# Shaping a nanobody against IclR

The target is the IclR-ED domain of the Escherichia coli transcriptional repressor IclR: LLAIVHPILRNLMEESGETVNMAVLDQSDHEAIIIDQVQCTHLMRMSAPIGGKLPMHASGAGKAFLAQLSEEQVTKLLHRKGLHAYTHATLVSPVHLKEDLAQTRKRGYSFDDEEHALGLRCLAACIFDEHREPFAAISISGPISRITDDRVTEFGAMVIKAAKEVTLAYGG

The starting nanobody, numbered sequentially along its chain, is: QLQLVESGGGLVQAGGSMRLSCAASRNGKDDSVGWHRQAPGKQRELVAKIEDDFISYADSVKGRFTISRDNTKNTVYLQMNSLKVEDTAVYYCAARKKSKRKTYWGQGTQVTVSS

In silico complex, binder last:
């Protein structure tokens, strides 16, 4: 699987210029786990390790997964996990998070706008299996100085395209 | 244009108390407001956050610090009790209105806790 997917992640890194991650959902702990990564060549870059865990409510990958869950499933997960604040930008109101997830579903990508770490932005989209169930998420992550407001939609389109390519390659 | 002004910092002995204020130049009742601090040589870290009725604290300050909001004065407070030397830092307030995706930072207020 990763041998087929990794070239797509590399192409996405080359097109975006930013670090690309693929994450899966740990169903037992309800956390997103990085399983593959292509780092960009900038010295200042996202550098979370493979095997690293990402919070469901405050990361690009996590919110991409949450956006695919039913409202009941989201409520249950938030009750179990809580809404830890990492920055002033972290969404810690369930109402505000659910509004953000609705926007995520509408536009097709999640947007972590300094919600996990100051100065860092992440955009992610889900990959689906043949049953249209979310299997993994692909993300673009980088500093706000490069992922600027006027480029967010551009990066969003890139991650959607890459996620669709992986979905098709996987048989989804 | 939103402006944030921190006040209330200064010198205090360990074990003492201090209250910081973050006054906003406009109605901020819908804003997400957080207090961050930055000690010399360290990265800025979140201390406390308030969003609507939801409040979160860093583990290092839980039980000692309390964040609150007075919407009639457009002010967010940080009450700091049982202060420790390691609480010494410049404290910054930050506010973000969800729909605008822009963070506004105050200038910072120095808190120095002496032993």
């Amino acid at each position: 699987l990763l041998a087929i997917v990794h070239p797509i992640l590399r192409n996405l890194m080359e097109e975006s210029g930013e670090t690309v991650n693929m994450a899966v959902l740990d169903q037992s702990d309800h956390e997103a786990i990085i399983i593959d990564q292509v780092q960009c060549t900038h010295l200042m870059r996202m550098s979370a390790p493979i095997g690293g865990k990402l919070p469901m409510h405050a990361s690009g990958a996590g919110k991409a997964f949450l956006a695919q869950l039913s409202e009941e499933q989201v409520t249950k997960l938030l009750h179990r996990k809580g809404l830890h604040a990492y920055t002033h930008a972290t969404l810690v109101s369930p109402v505000h998070l659910k509004e953000d997830l609705a926007q995520t579903r509408k536009r097709g990508y999640s947007f972590d706008d300094e919600e996990h770490a100051l100065g860092l932005r992440c955009l992610a989209a889900c990959i689906f299996d043949e049953h249209r169930e979310p299997f993994a998420a692909i993300s673009i992550s980088g500093p706000i100085s490069r992922i600027t407001d006027d480029r967010v939609t551009e990066f969003g389109a890139m991650v959607i395209k890459a996620a669709k390519e992986v979905t098709l390659a996987y048989g989804g | 244009q939103l402006q944030l002004v921190e006040s209330g910092g200064g010198l205090v002995q360990a074990g003492g108390s201090m209250r910081l204020s973050c006054a906003a130049s406009r109605n901020g009742k819908d804003d997400s407001v957080g207090w961050h601090r930055q000690a010399p040589g360290k990265q800025r870290e979140l201390v406390a956050k308030i969003e609507d009725d939801f409040i979160s604290y860093a583990d290092s300050v839980k039980g000692r610090f309390t964040i609150s909001r007075d919407n009639t004065k457009n002010t967010v407070y940080l009450q700091m009790n049982s202060l420790k030397v390691e609480d010494t830092a410049v404290y910054y307030c930050a506010a973000r209105k969800k729909s605008k995706r822009k963070t506004y930072w105050g200038q910072g207020t120095q808190v120095t806790v002496s032993s």

All structures and binding outcomes here are computational predictions, and none has been measured.

## CDR3 and the edge of CDR2

Binder K98, in CDR3, rests against target H96 and forms a salt bridge with target E99. Does K98H reduce predicted binding? No, it increases it greatly, and this variant becomes the template, the design on which further swaps are made.

Binder H98 gives up the salt bridge but lies against target A89, L91 and H96. A compact ring probably fits this partly nonpolar patch better than a flexible, charged chain.

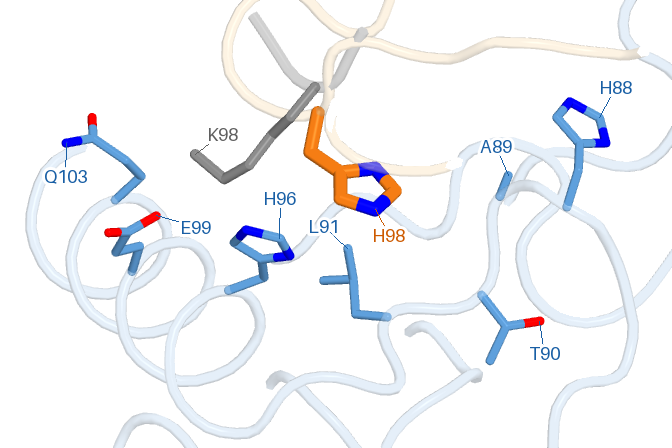
K98H near target A89, L91, H96 and E99, with the old side chain gray, the new one orange and target residues blue. Only one of the repeated predictions is pictured each time, with dashes for its possible hydrogen bonds; the text goes by what most predictions agree on, which may be fewer bonds.

Binder R101 pairs with target D100 and touches F111 and D113, but sits near the like-charged target R107. Does R101Q represent an improvement? No; predicted binding is neither better nor worse, so the template stands.

Glutamine still touches target F111 and D113. Losing a salt bridge and relieving a repulsion may roughly cancel.

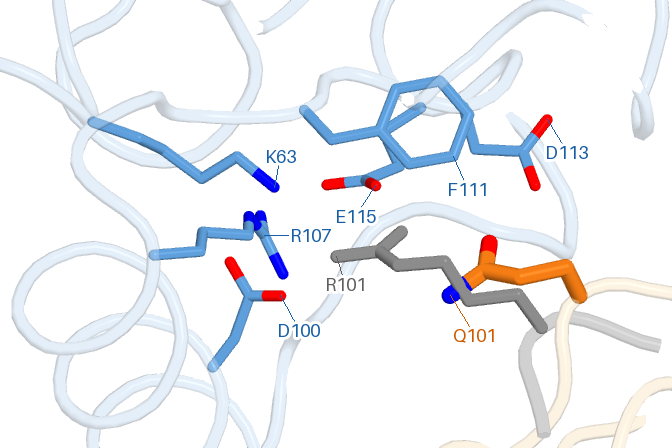
R101Q among target D100, R107, F111 and D113.

The next round combines D53E, F54I and S56T in CDR2. Binder D53 has no lasting contact, F54 covers target V92, S93 and P94, and S56 grazes target A85. Might this variant be expected to bind more poorly? No; binding should be similar, and the swaps are not kept.

Binder I54 touches only target S93, T56 settles against target A85, and E53 stays free. Small gains may offset small losses.

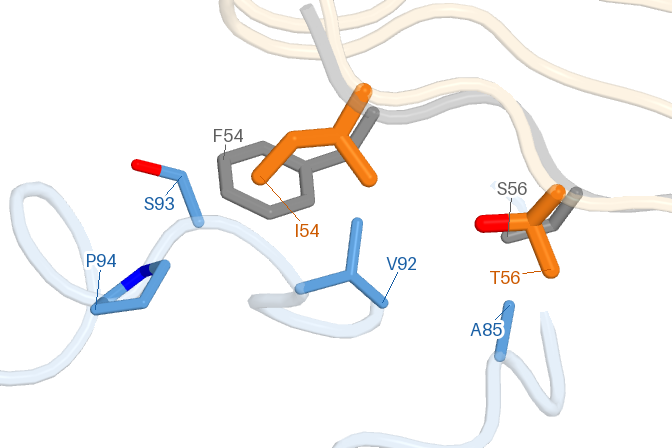
F54I and S56T beside target A85, V92, S93 and P94.

Binder T103, in CDR3, leans on target H88 and hydrogen-bonds to it. Does T103S compromise binding relative to the template? No, it is a predicted improvement, and S103 is carried forward.

Serine keeps both interactions, so the contacts do not readily explain the gain. Shedding a methyl group may let the hydroxyl sit more comfortably.

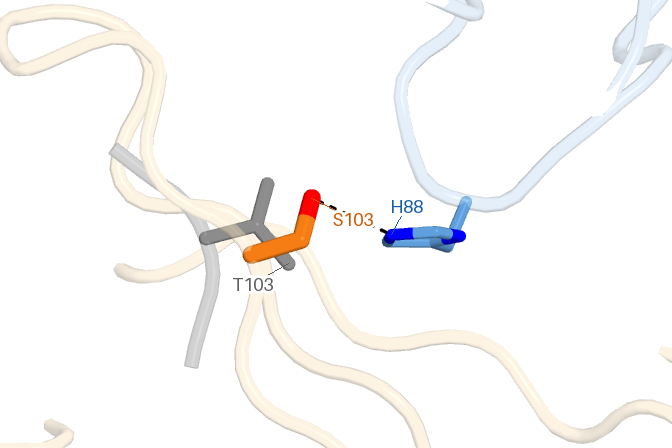
T103S beside target H88.

Binder D52 hydrogen-bonds to target S93. Binder R96 and R101 both form salt bridges with target D113, the former also touching target H88 and A89, the latter target F111. Do D52N, R96H and R101W together give better affinity than the template has? No, predicted affinity is poorer, and the set is dropped.

The asparagine bonds to target S93 and H96, the new histidine touches target A89 and D113, and the tryptophan reaches target R107, F111 and V152. Losing both salt bridges is a plausible cause, though this round isolates no single swap.

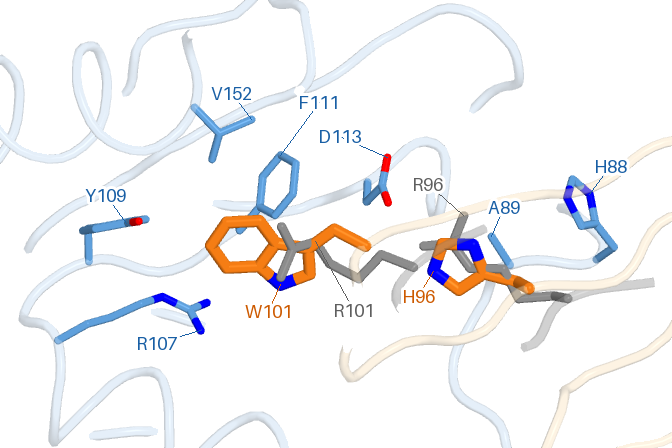
R96H and R101W among target A89, R107, F111, D113 and V152.

## Around target H88 and S93

Binder E51, in CDR2, lies against target V92, S93 and H96, hydrogen-bonding to the histidine and to the backbone of the other two. Does E51N reduce predicted binding? Yes, sharply, so E51 stays.

Asparagine retains only a contact with target V92. It is probably too short to reach the hydrogen-bond partners, and it lacks the charge that makes glutamate a strong acceptor.

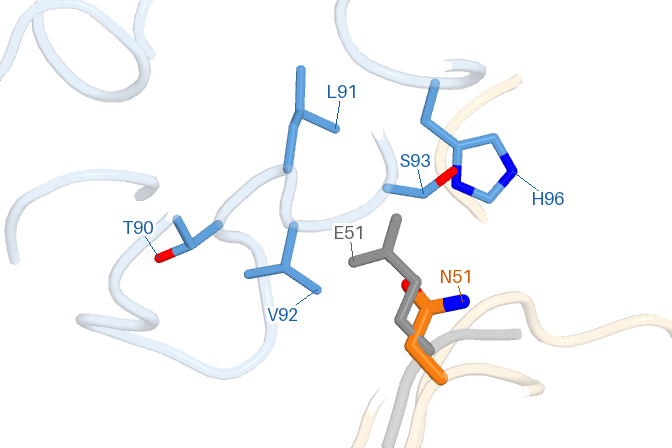
E51N beside target V92, S93 and H96.

E51S replaces the same glutamate with a small hydroxyl side chain. Does this variant represent an improvement? No, it is a predicted regression, though a milder one, and it is set aside.

Serine only brushes target V92, S93 and H96, again suggesting that polarity alone is not enough. The contacts leave unclear why it fares better than asparagine.

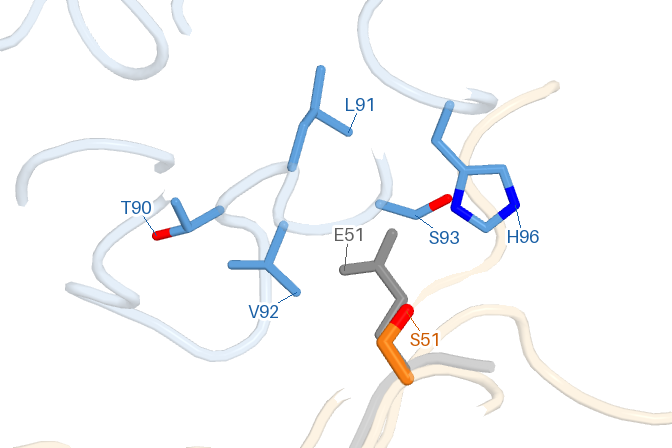
E51S beside target V92, S93 and H96.

Binder A94, in CDR3, sets its methyl group against target H88. Might the A94S variant be expected to bind more poorly? Yes, poorer binding is expected, and alanine stays.

Serine hardly meets target H88, and binder S32 and K49 also lose interactions with that residue. A hydroxyl here may disturb a snug nonpolar fit.

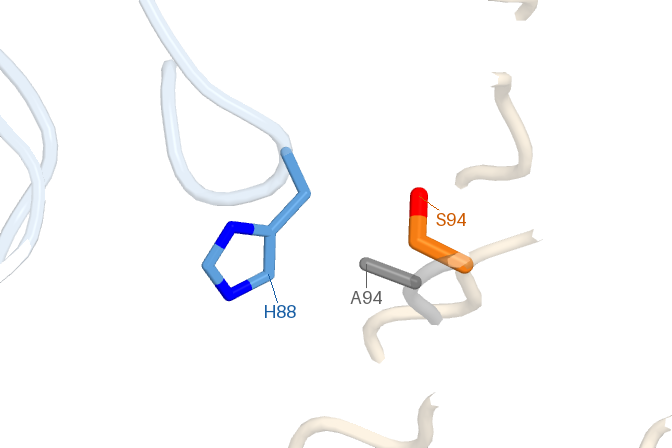
A94S beside target H88.

D52N now comes alone, altering the binder aspartate that hydrogen-bonds to target S93. Does it compromise binding? No, it is predicted to match the template, which is retained.

Here the asparagine only skims target S93 and H96, so the bond seems dispensable. This points toward R96H, R101W or the combination as the trouble in the earlier triple swap.

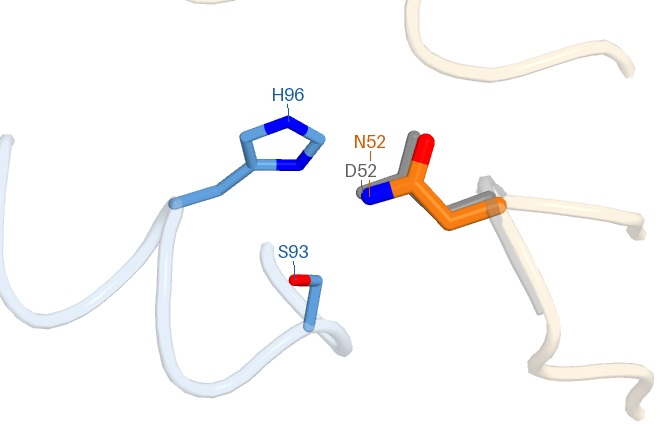
D52N near target S93 and H96.

## Across the binder's three loops

Binder D30, in CDR1, has no regular partner, F54 touches target S93 and P94, and H98 lies on target A89, L91 and H96. Do D30L, F54I and H98F give better affinity than the template has? Yes, slightly better predicted affinity, and all three enter the template.

Binder L30 remains free, I54 touches target V92 and S93, and F98 keeps the histidine's partners. A more hydrophobic ring may suit that patch, but the credit cannot be assigned to one swap.

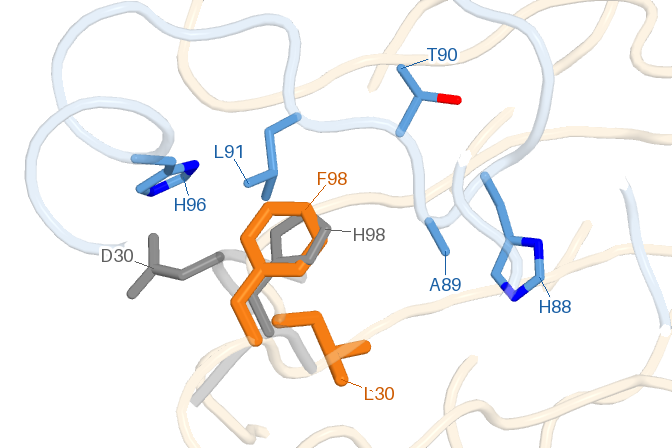
H98F and D30L, shown with target A89, L91 and H96.

Binder K49 touches target A85, H88 and V92 and hydrogen-bonds to the target backbone at T87, H88 and T90. Binder S56 grazes target A85 and V92, while A94 meets target H88. Do K49Q, S56Y and A94H reduce predicted binding? Yes, severely, and none is kept.

The variant cannot be placed reliably, so its contacts are unknown. Losing lysine's backbone bonds or crowding the interface with larger rings could each be responsible.

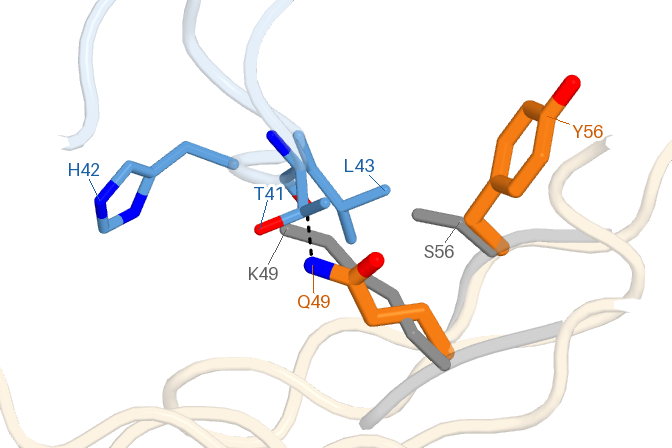
K49Q and S56Y near target T41, H42 and L43, with the template overlaid on the variant's pose.

Binder G28, D53 and K100, one in each CDR, make no persistent contact with the target. Does the variant with G28V, D53G and K100L represent an improvement? No, a large regression is predicted, and the template is unchanged.

Again no trustworthy arrangement emerges, and contacts offer no explanation. An effect on loop shape or charge is possible.

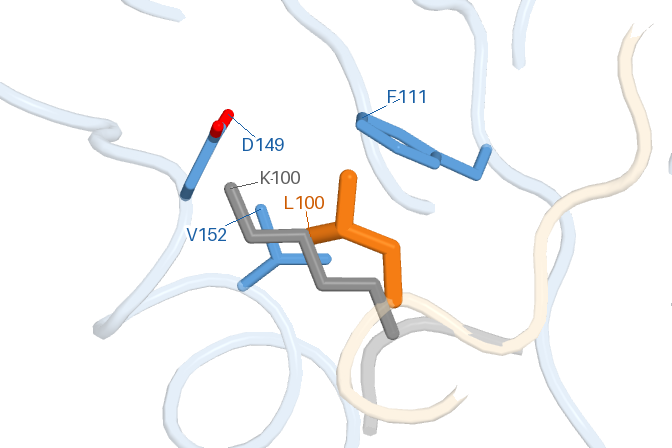
K100L near target F111, D149 and V152, with the template overlaid on the variant's pose.

D53G by itself removes a binder side chain that has no steady partner. Might this variant be expected to bind more poorly? No; binding should be similar, and the template keeps D53.

Glycine also stays clear of the target. This swap alone therefore does not account for the previous loss.

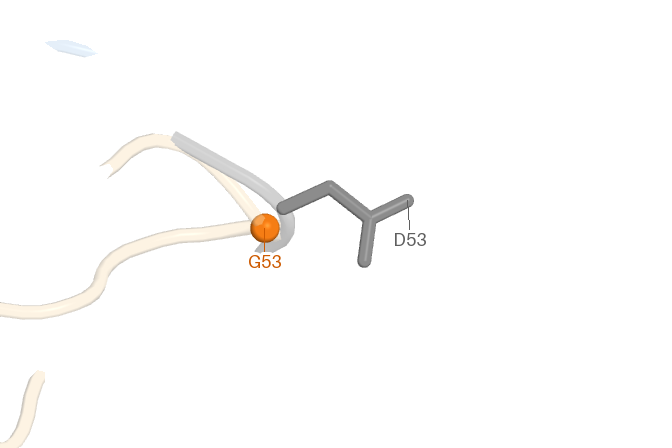
D53G, with no target residue near enough to be drawn.

In CDR2, binder E51 bonds to target V92, S93 and H96, D52 bonds to target S93, and I54 touches target V92 and S93. Do E51Q, D52Q and I54Y compromise predicted binding? Yes, badly, and they are discarded.

Binder Q51 keeps bonds to target V92 and H96 but loses the one to the S93 backbone. Binder Q52 still bonds to target S93, and Y54 rests on target S93 and P94. An amide may be a poor substitute for the carboxylate at position 51, which fits both earlier swaps there, though the other changes could contribute.

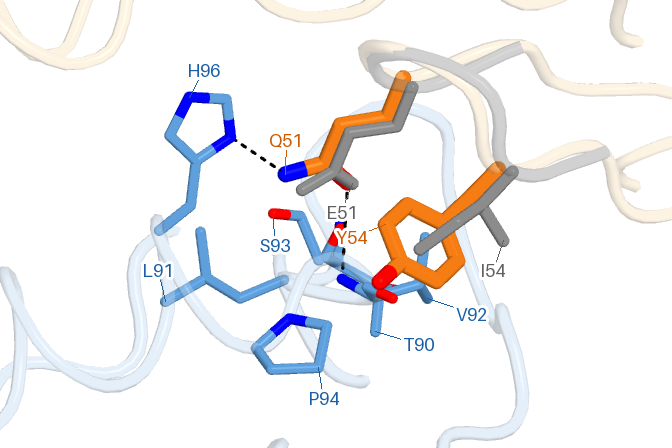
E51Q and I54Y beside target V92, S93, P94 and H96.

Binder R96 touches target A89 and forms a salt bridge with target D113. Does R96Q give better affinity than the template has? No, computed affinity is poorer, so arginine stays.

Glutamine makes only glancing contact with target H88, A89 and D113. Both replacements tried here lose the salt bridge, suggesting that arginine's reach and charge matter.

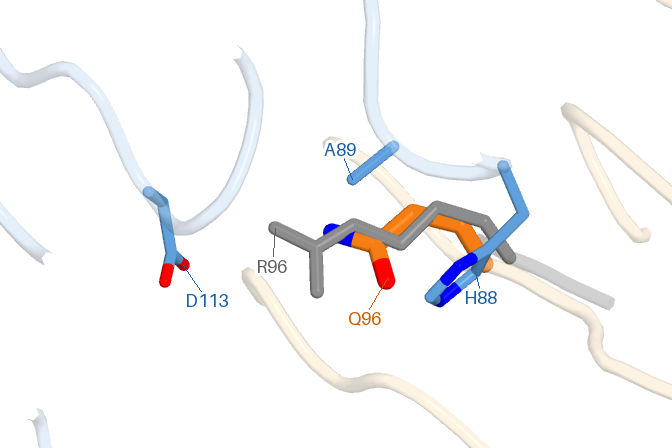
R96Q near target H88, A89 and D113.

Binder G28 and K29 have no stable contacts, while F98 covers target A89, L91 and H96. Do G28V, K29R and F98L reduce binding? No, predicted binding holds, and the template stays as it is.

Binder V28 is free, R29 brushes target H96, and L98 retains target L91 and H96, so an aromatic ring may not be essential. G28V is tolerated in this company, leaving K100L or a combined effect as the likelier cause of the loss with G28V, D53G and K100L.

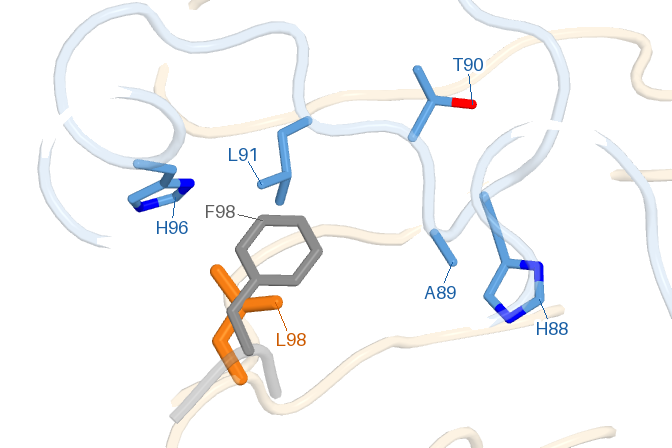
F98L beside target A89, L91 and H96.

## The whole interface

The best design carries D30L, F54I, K98F and T103S and is predicted to bind far better than the start: QLQLVESGGGLVQAGGSMRLSCAASRNGKLDSVGWHRQAPGKQRELVAKIEDDIISYADSVKGRFTISRDNTKNTVYLQMNSLKVEDTAVYYCAARKFSKRKSYWGQGTQVTVSS

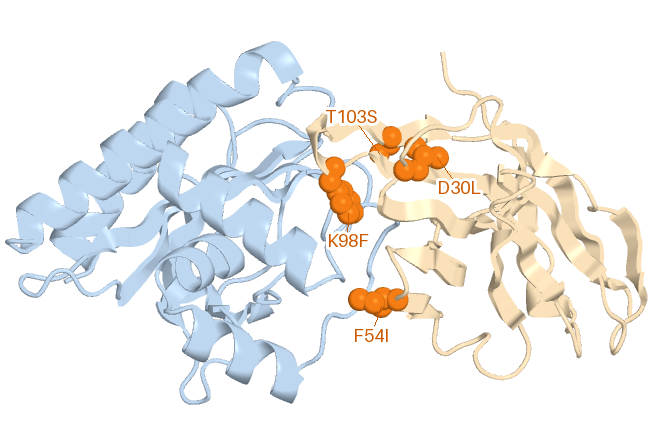
The final complex, with the target pale blue, the binder pale orange and side chains that differ from the start as orange spheres.

The predictions favor a binder that grips the target loop from A85 to S93. Around target H88, they prefer small binder residues: alanine over serine at 94, and serine over threonine at 103. Binder K49 bonds to this loop's backbone, and framework H36, L46 and W105 lie against the loop, though none is tested alone.

They also favor glutamate at binder position 51 for target V92, S93 and H96, arginine at 96 for target D113, and a ring or leucine at 98 for target L91 and H96. Binder positions 52 to 54 appear more forgiving.

They argue against shortening or neutralizing binder E51 or R96, adding polarity at 94, or leaving lysine at 98. Changing several loop residues at once also calls for care, even when none touches the target.